A minibinder against a Bacteroidota S23 ribosomal protein

The binder covers a mostly helical face of the S23 ribosomal protein from Bacteroidota, where aromatic and aliphatic side chains lie among small polar residues and several arginines.

Target sequence: MTHNFKELKIWQLGLEIARLSYKVTRTFPDEEKYVLTSQIRRAAISIPSNIAEGSGRSTDSQFCHFLDISLGSSCELETQMILAFEFNYFDKTHFETFNELIGEFRRRTRSFKSKLQNQTR

Starting binder, 66 residues: MSAAAARRRAIRREFVRVLMSHMPPDTGLTDADREEILAEIEAFDDDDDGDGLTDRLYDALQKRAR

Predicted starting complex, target first:
């Protein structure tokens, strides 16, 4: 079955997470440019990137593999954003928004994976 | 080129185009930068089950960041 990634809620959430992450990291100290800023941005792009990649693969099993990569990247990103927040690099309002997006992303992605895994009948 | 490779290429191109249209306005990317990034992604034809698209895209963006 083909999937249009742009219509997937999980992809739209991944894009929102990436936009927020780029916005938030703009004000990080210059010393983080090649460290925390770079790591956050790369992890954030990985989320929607792997959903798009998986949607183009031949099987639902391959799609699930790329969804697992997106989920892993979301955990990496969350760890990095927690650290940045503890360093006072960005405000609590953005951190709360990030937490809401990440939570919804993971719940919906796990649900979507479950549906893909149950389509073998 | 195979049908599967063509499909992957089309999806990668469309994803990258949409992603760049959602970047914050002050990323500093010019129209020329966007065309170069799209060309680099179109040349990418890795059938790898890894995170290769992310690495290619991030490197292309970072090379043009201010």
């Amino acid at each position: 079955m083909t999937h249009n990634f742009k219509e997937l809620k999980i992809w739209q959430l991944g894009l929102e997470i990436a936009r927020l992450s780029y916005k938030v990291t703009r004000t990080f100290p210059d010393e983080e440019k090649y460290v925390l800023t770079s790591q956050i941005r790369r992890a954030a792009i990985s989320i929607p990137s792997n959903i798009a990649e998986g949607s183009g693969r031949s099987t639902d099993s391959q799609f699930c593999h790329f969804l697992d990569i997106s989920l892993g990247s979301s955990c990496e990103l969350e760890t990095q954003m927690i650290l940045a927040f503890e360093f006072n690099y960005f405000d609590k309002t953005h951190f709360e928004t990030f937490n809401e997006l990440i939570g919804e992303f993971r719940r919906r992605t796990r649900s979507f994976k479950s549906k893909l895994q149950n389509q073998t009948r | 080129m195979s049908a599967a490779a063509a499909r992957r290429r089309a999806i990668r191109r469309e994803f990258v185009r949409v992603l760049m249209s959602h970047m914050p306005p002050d990323t500093g990317l010019t129209d020329a930068d966007r065309e170069e990034i799209l060309a680099e992604i179109e040349a990418f034809d890795d059938d790898d089950d890894g995170d290769g698209l992310t690495d290619r895209l991030y490197d292309a963006l970072q090379k043009r960041a201010r």

Nothing here is measured: all structures and effects on binding are computed. Each variant makes substitutions in the working design, initially the starting binder, and is compared with it. The substitutions carry forward only if predicted binding improves.

Per the model, p.Arg12His, p.Glu14Ala and p.Pro24Ser together probably impair recognition of the target severely. In the binder's first helix, positions 12 and 14 lose salt bridges to target Glu53 and Lys6, although the histidine hydrogen-bonds to Glu53. Loop residue 24 leaves target Tyr22. Lost charge pairing is a plausible cause.

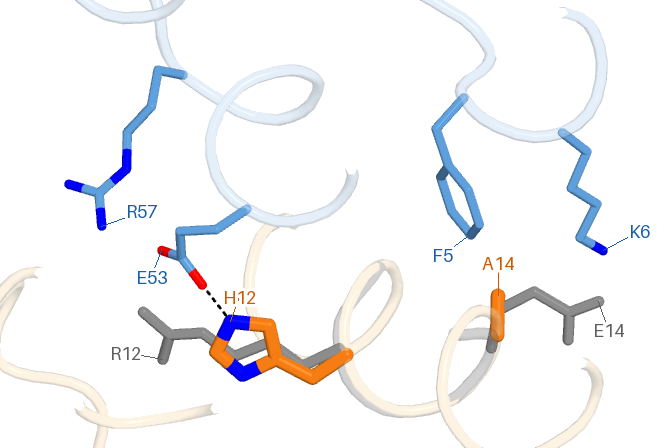
Binder p.Glu14Ala and p.Arg12His near target Phe5, Lys6, Glu53 and Arg57, with old side chains gray, new ones orange and target residues blue. Throughout, dashed lines are the polar contacts of just the one model drawn; the description keeps to bonds found in a majority of the models.

The predicted verdict on p.Asp51Pro with p.Thr54Val is reduced binding. Binder Asp51, in the loop before the third helix, pairs with target Arg42 and hydrogen-bonds to Ser46 and Asn50; proline makes no lasting contact. Valine, in that helix, resembles threonine but lacks the hydroxyl that bonds to target Ser49. Both remove polar groups from a site that appears to use them.

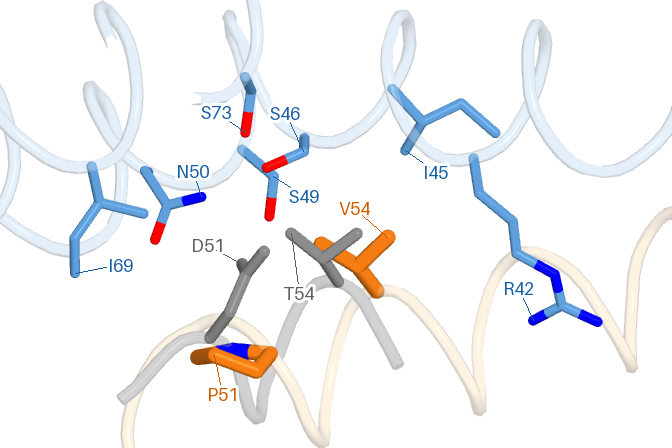
Binder p.Thr54Val and p.Asp51Pro near target Arg42, Ser46, Ser49 and Asn50.

What p.Gly50Lys with p.Thr54Lys produces is far weaker predicted binding. The model cannot place this variant reliably. Binder Gly50 originally grazes target Asn50, Phe66 and Ile69, while Thr54 nestles against Arg42, Ile45 and Ser46. Long, positive side chains may be too bulky here, or repelled by the arginine.

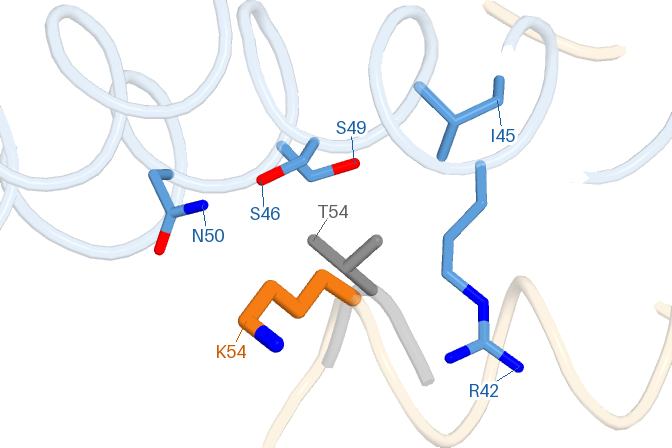
Binder p.Thr54Lys near target Arg42, Ile45, Ser46 and Ser49.

The variant with p.Phe15Ser and p.Asp49Gly shows essentially no change in predicted affinity. In the first helix, binder Phe15 touches target Phe5, Trp11, Pro48, Ser49 and Ala52; serine reaches only Phe5. Glycine loses the salt bridge to target Arg57 but keeps a backbone bond to His65. Binder Leu19 now rests on target Leu15 and Ile45, perhaps compensating, but the contacts do not fully explain this tolerance.

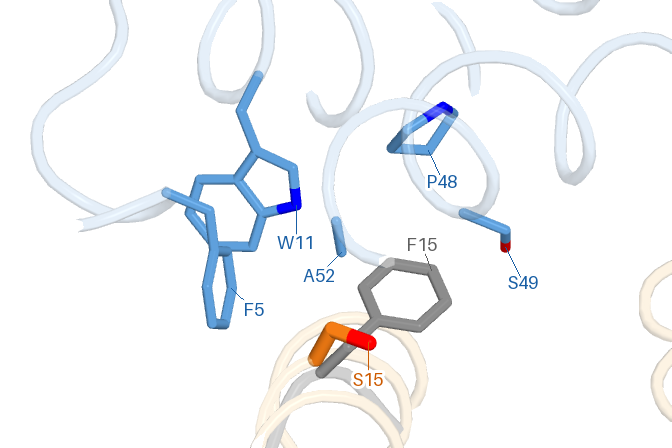
Binder p.Phe15Ser near target Phe5, Trp11, Pro48 and Ala52.

According to the model, p.Arg7Lys, p.Asp26Glu and p.Gly50Ala probably impair recognition. Lysine loses the hydrogen bond to target Gly56, and glutamate touches target Arg26 without the former salt bridge. Alanine meets target Ile69, but binder Asp48 and Asp49 lose their bonds to target Arg57 and His65, suggesting that the added methyl disturbs this loop.

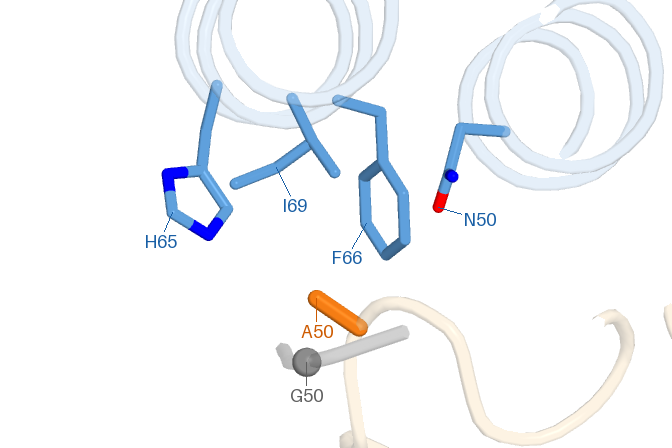
Binder p.Gly50Ala near target Asn50, His65, Phe66 and Ile69.

For p.Phe15Tyr with p.Arg66Leu, the computed verdict is roughly unchanged binding. Tyrosine keeps the ring's contacts and hydrogen-bonds to target Ser49, while binder Thr54 loses its bond to that serine, possibly an even trade. The terminal leucine only brushes the target, replacing an arginine with no lasting contact.

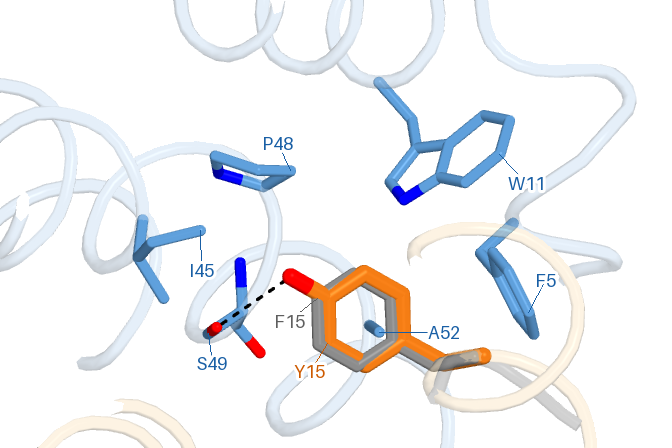
Binder p.Phe15Tyr near target Phe5, Trp11 and Ser49.

Combining p.Asp26Thr and p.Thr54Asn produces much weaker modelled binding. Position 26 lets go of target Arg26. Asparagine still bonds to target Ser49 but no longer lies against Arg42 or Ile45, and binder Asp49 and Asp51 lose their salt bridges. A hydrogen bond at position 54 seems insufficient to hold this region together.

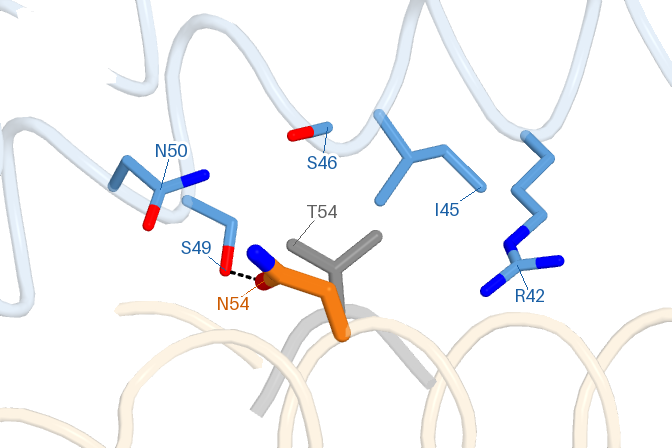
Binder p.Thr54Asn near target Arg42, Ile45, Ser46 and Ser49.

The variant carrying p.Asp51Glu, p.Leu57Gly and p.Arg66Gln registers a large loss in predicted affinity. No dependable binding position emerges. Glutamate keeps the charge that pairs with target Arg42, and binder Arg66 has little contact to lose. Glycine is the likeliest culprit, since it removes the side chain covering target Ile45 and may loosen the third helix.

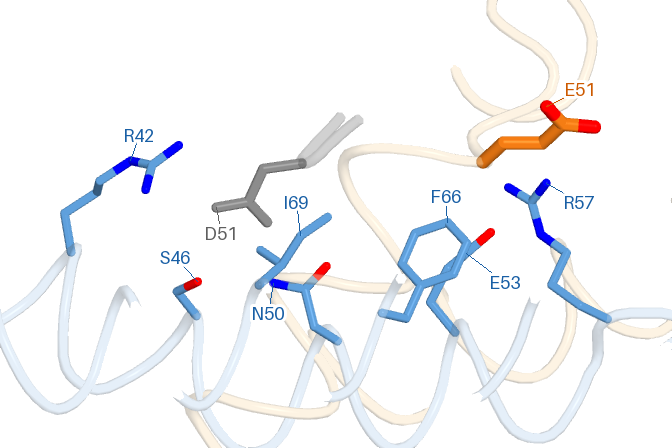
Binder p.Asp51Glu, overlaid on the working design's pose, near target Arg42, Ser46 and Asn50.

Per the model, p.Phe15Gly, p.Leu19Ala and p.Met23Ser probably impair recognition greatly. The binder's placement is uncertain. These substitutions strip hydrophobic side chains facing target Trp11, Leu15 and Tyr22, respectively. Since serine is tolerated at position 15, the cumulative loss, or glycine's tendency to destabilize helices, may matter more than the ring alone.

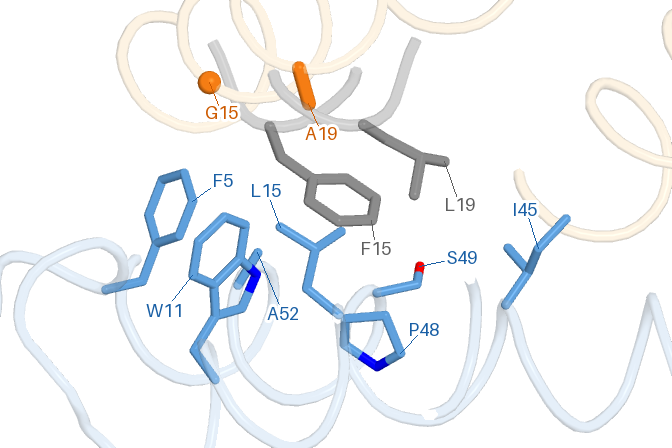
Binder p.Phe15Gly and p.Leu19Ala, overlaid on the working design's pose, near target Phe5, Trp11, Leu15 and Ile45.

The modelled verdict on p.Glu14Asp, p.His22Arg and p.Tyr58His is improved binding. Aspartate preserves the salt bridge to target Lys6. Arginine, ending the first helix, still lies on target Leu15 and adds a salt bridge to Glu16, despite nearby Arg19. Histidine, in the third helix, keeps a hydrogen bond to target Ser38 and contact with Arg41 and Arg42, but gives up Ile45. The new charge pair may help, though no substitution is isolated. All three enter the working design.

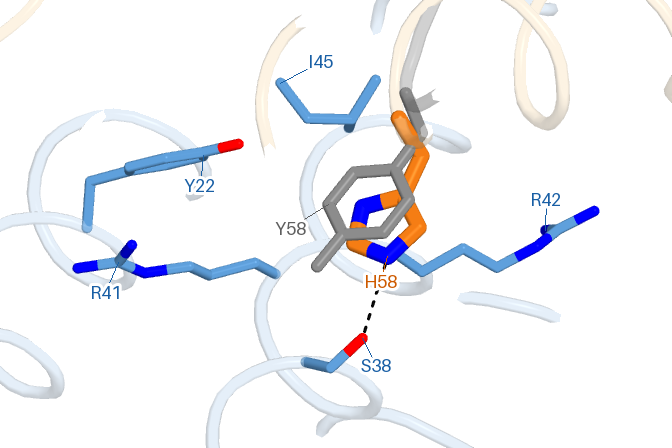
Binder p.Tyr58His near target Ser38, Arg41, Arg42 and Ile45.

What p.Arg22Leu with p.Arg66Lys yields is weaker predicted binding. Leucine retains target Leu15 but loses the Glu16 salt bridge and a backbone bond to Arg19. Lysine drops a backbone bond that binder Arg66 now makes with target Arg41. Either loss could contribute.

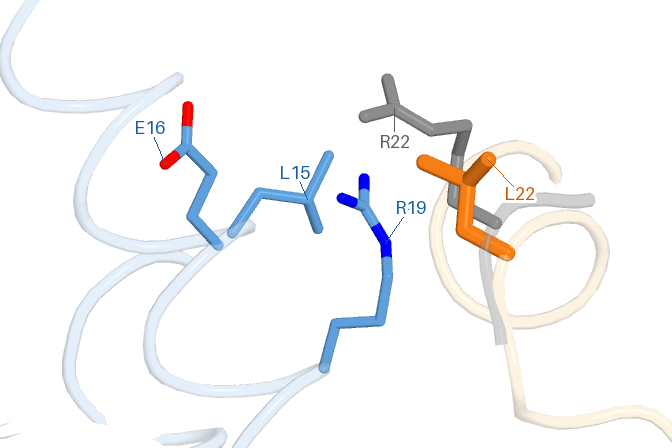
Binder p.Arg22Leu near target Leu15, Glu16 and Arg19.

The variant with p.Asp49Arg and p.Thr54Ser shows a loss in computed affinity. Reversing the charge at position 49 removes the salt bridge to target Arg57 and contact with His65. Serine, lacking threonine's methyl, touches target Ser46 but no longer Arg42. Glycine is tolerated at position 49, so repulsion or poorer packing seems a likelier cause than the missing bridge alone.

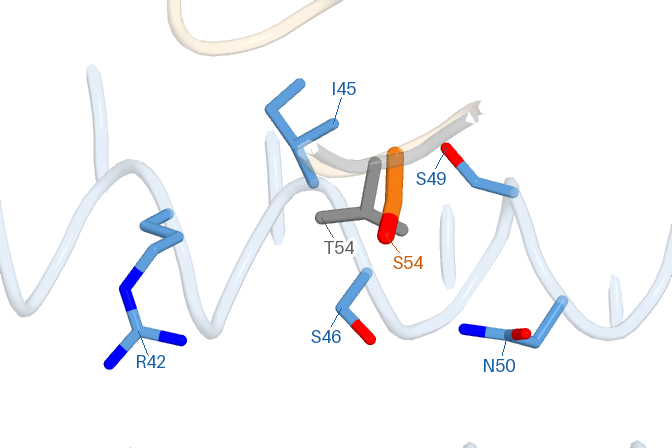
Binder p.Thr54Ser near target Arg42, Ile45 and Ser46.

By the model's account, p.Asp51Glu and p.Arg66Tyr probably leave recognition intact. Glutamate preserves the bonds to target Arg42, Ser46 and Asn50 and also touches Ile69, while tyrosine keeps the backbone bond to Arg41. This strengthens the suspicion that p.Leu57Gly drives the earlier loss involving p.Asp51Glu.

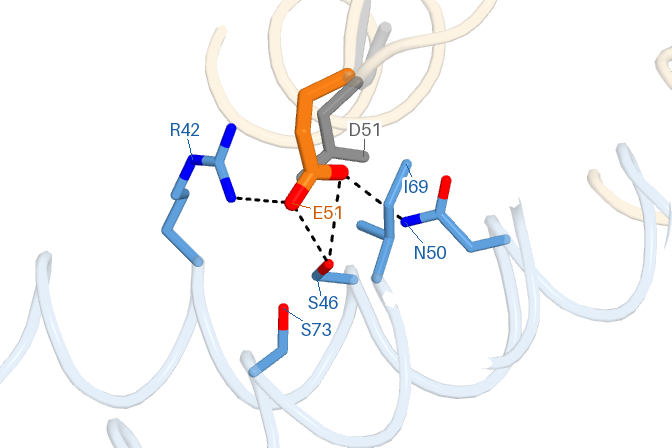
Binder p.Asp51Glu near target Arg42, Ser46, Asn50 and Ile69.

On p.Val18Gln with p.Met23Leu, the predicted verdict is improved binding. The longer glutamine, in the first helix, keeps target Trp11 and also reaches Lys6. Leucine, in the following loop, stays on target Tyr22 and gains a backbone bond to Arg19, while binder Leu19 settles on target Leu15. A closer fit along this stretch may explain the gain. Both substitutions join the working design.

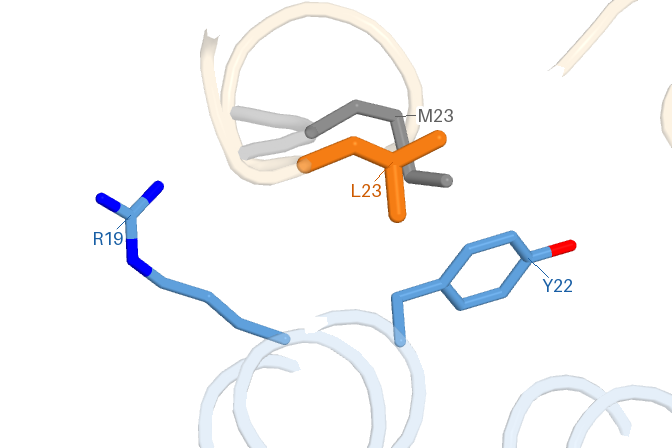
Binder p.Met23Leu near target Arg19 and Tyr22.

Together, p.Arg17Lys, p.Arg22Phe and p.Thr27Leu produce largely unaltered modelled binding. Position 17 has no lasting target contact either way. Phenylalanine spreads across target Leu15, Glu16 and Arg19, where the arginine no longer makes its salt bridge, and the new leucine reaches target Tyr22. Binder Leu23 loses its backbone bond, perhaps offsetting the added packing.

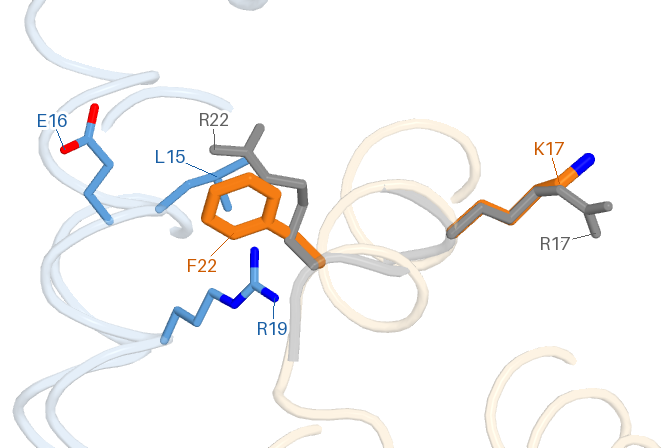
Binder p.Arg22Phe and p.Arg17Lys, with target Leu15, Glu16 and Arg19.

The variant combining p.Gln18Ile, p.Asp49Tyr and p.His58Trp gives a loss in predicted affinity. Isoleucine keeps glutamine's contacts. Tyrosine exchanges the salt bridge to target Arg57 for contacts with target Gln62 and Phe66. Tryptophan reaches target Ile45 but loses the Ser38 hydrogen bond. Added bulk apparently fails to repay the lost polar interactions.

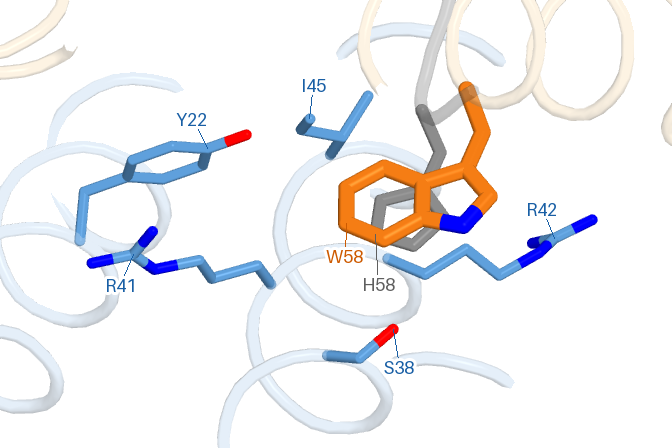
Binder p.His58Trp near target Ser38, Arg41, Arg42 and Ile45.

Per the model, p.Phe15Tyr, p.Leu57Glu and p.Arg66Glu probably impair recognition severely. No convincing arrangement of the complex is found. Tyrosine at position 15 and other replacements at 66 are tolerated elsewhere, so suspicion falls on position 57, where a charge replaces the leucine against hydrophobic target Ile45.

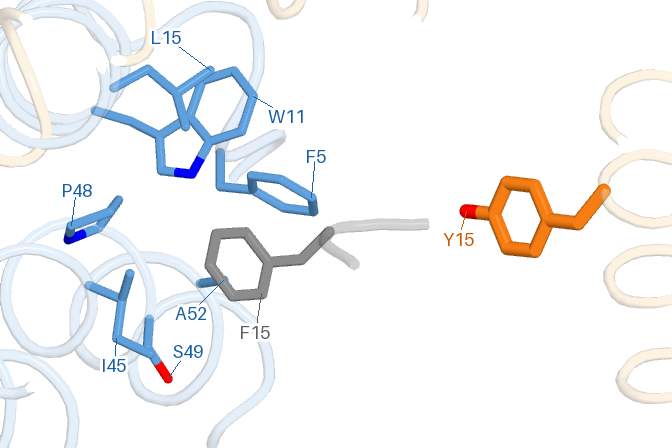
Binder p.Phe15Tyr, overlaid on the working design's pose, near target Phe5, Trp11 and Ser49.

The computed verdict on p.Arg22Phe with p.Gln62Glu is about unchanged binding. Phenylalanine again covers target Leu15, Glu16 and Arg19, and binder Leu23 again loses its backbone bond. Glutamate, in the third helix, stays against target Tyr34 and swaps a hydrogen bond to the Lys33 backbone for one to Ser38. These exchanges seem to balance.

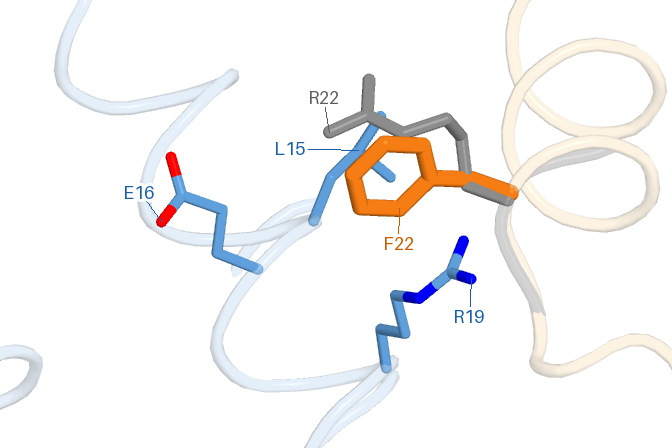
Binder p.Arg22Phe near target Leu15, Glu16 and Arg19.

The best design carries p.Glu14Asp, p.Val18Gln, p.His22Arg, p.Met23Leu and p.Tyr58His. It is predicted to bind far better than the starting binder, with a confidently modelled interface.

Final binder: MSAAAARRRAIRRDFVRQLMSRLPPDTGLTDADREEILAEIEAFDDDDDGDGLTDRLHDALQKRAR

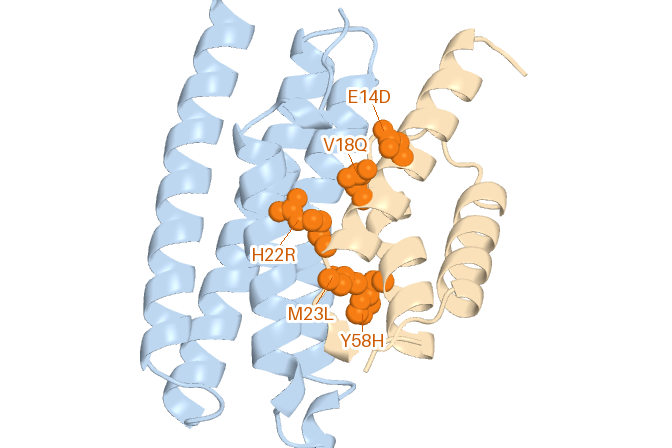
The final complex, with the target pale blue, the binder pale orange and side chains that differ from the start as orange spheres.

Because substitutions come in groups, what this target wants at each position remains an inference. The predictions favor a binder whose third helix places threonine at 54 against target Arg42, Ile45 and Ser46, leucine at 57 on Ile45, and a hydrogen-bonding ring such as histidine at 58 beside Ser38. The preceding loop suits glycine at 50 and aspartate or glutamate at 51, facing target Arg42.

Along the first helix and the loop after it, they favor Arg12 opposite target Glu53, an acid at 14 opposite Lys6, Gln18 beside Trp11, arginine or phenylalanine at 22 over Leu15, Leu23 on Tyr22, and Asp26 near Arg26. Binder positions 15 and 66 allow some variety. The changes to avoid are replacing Thr54, putting glycine or a charge at 57, adding a large or positive residue at 49, and stripping hydrophobic side chains from 15, 19 and 23 together.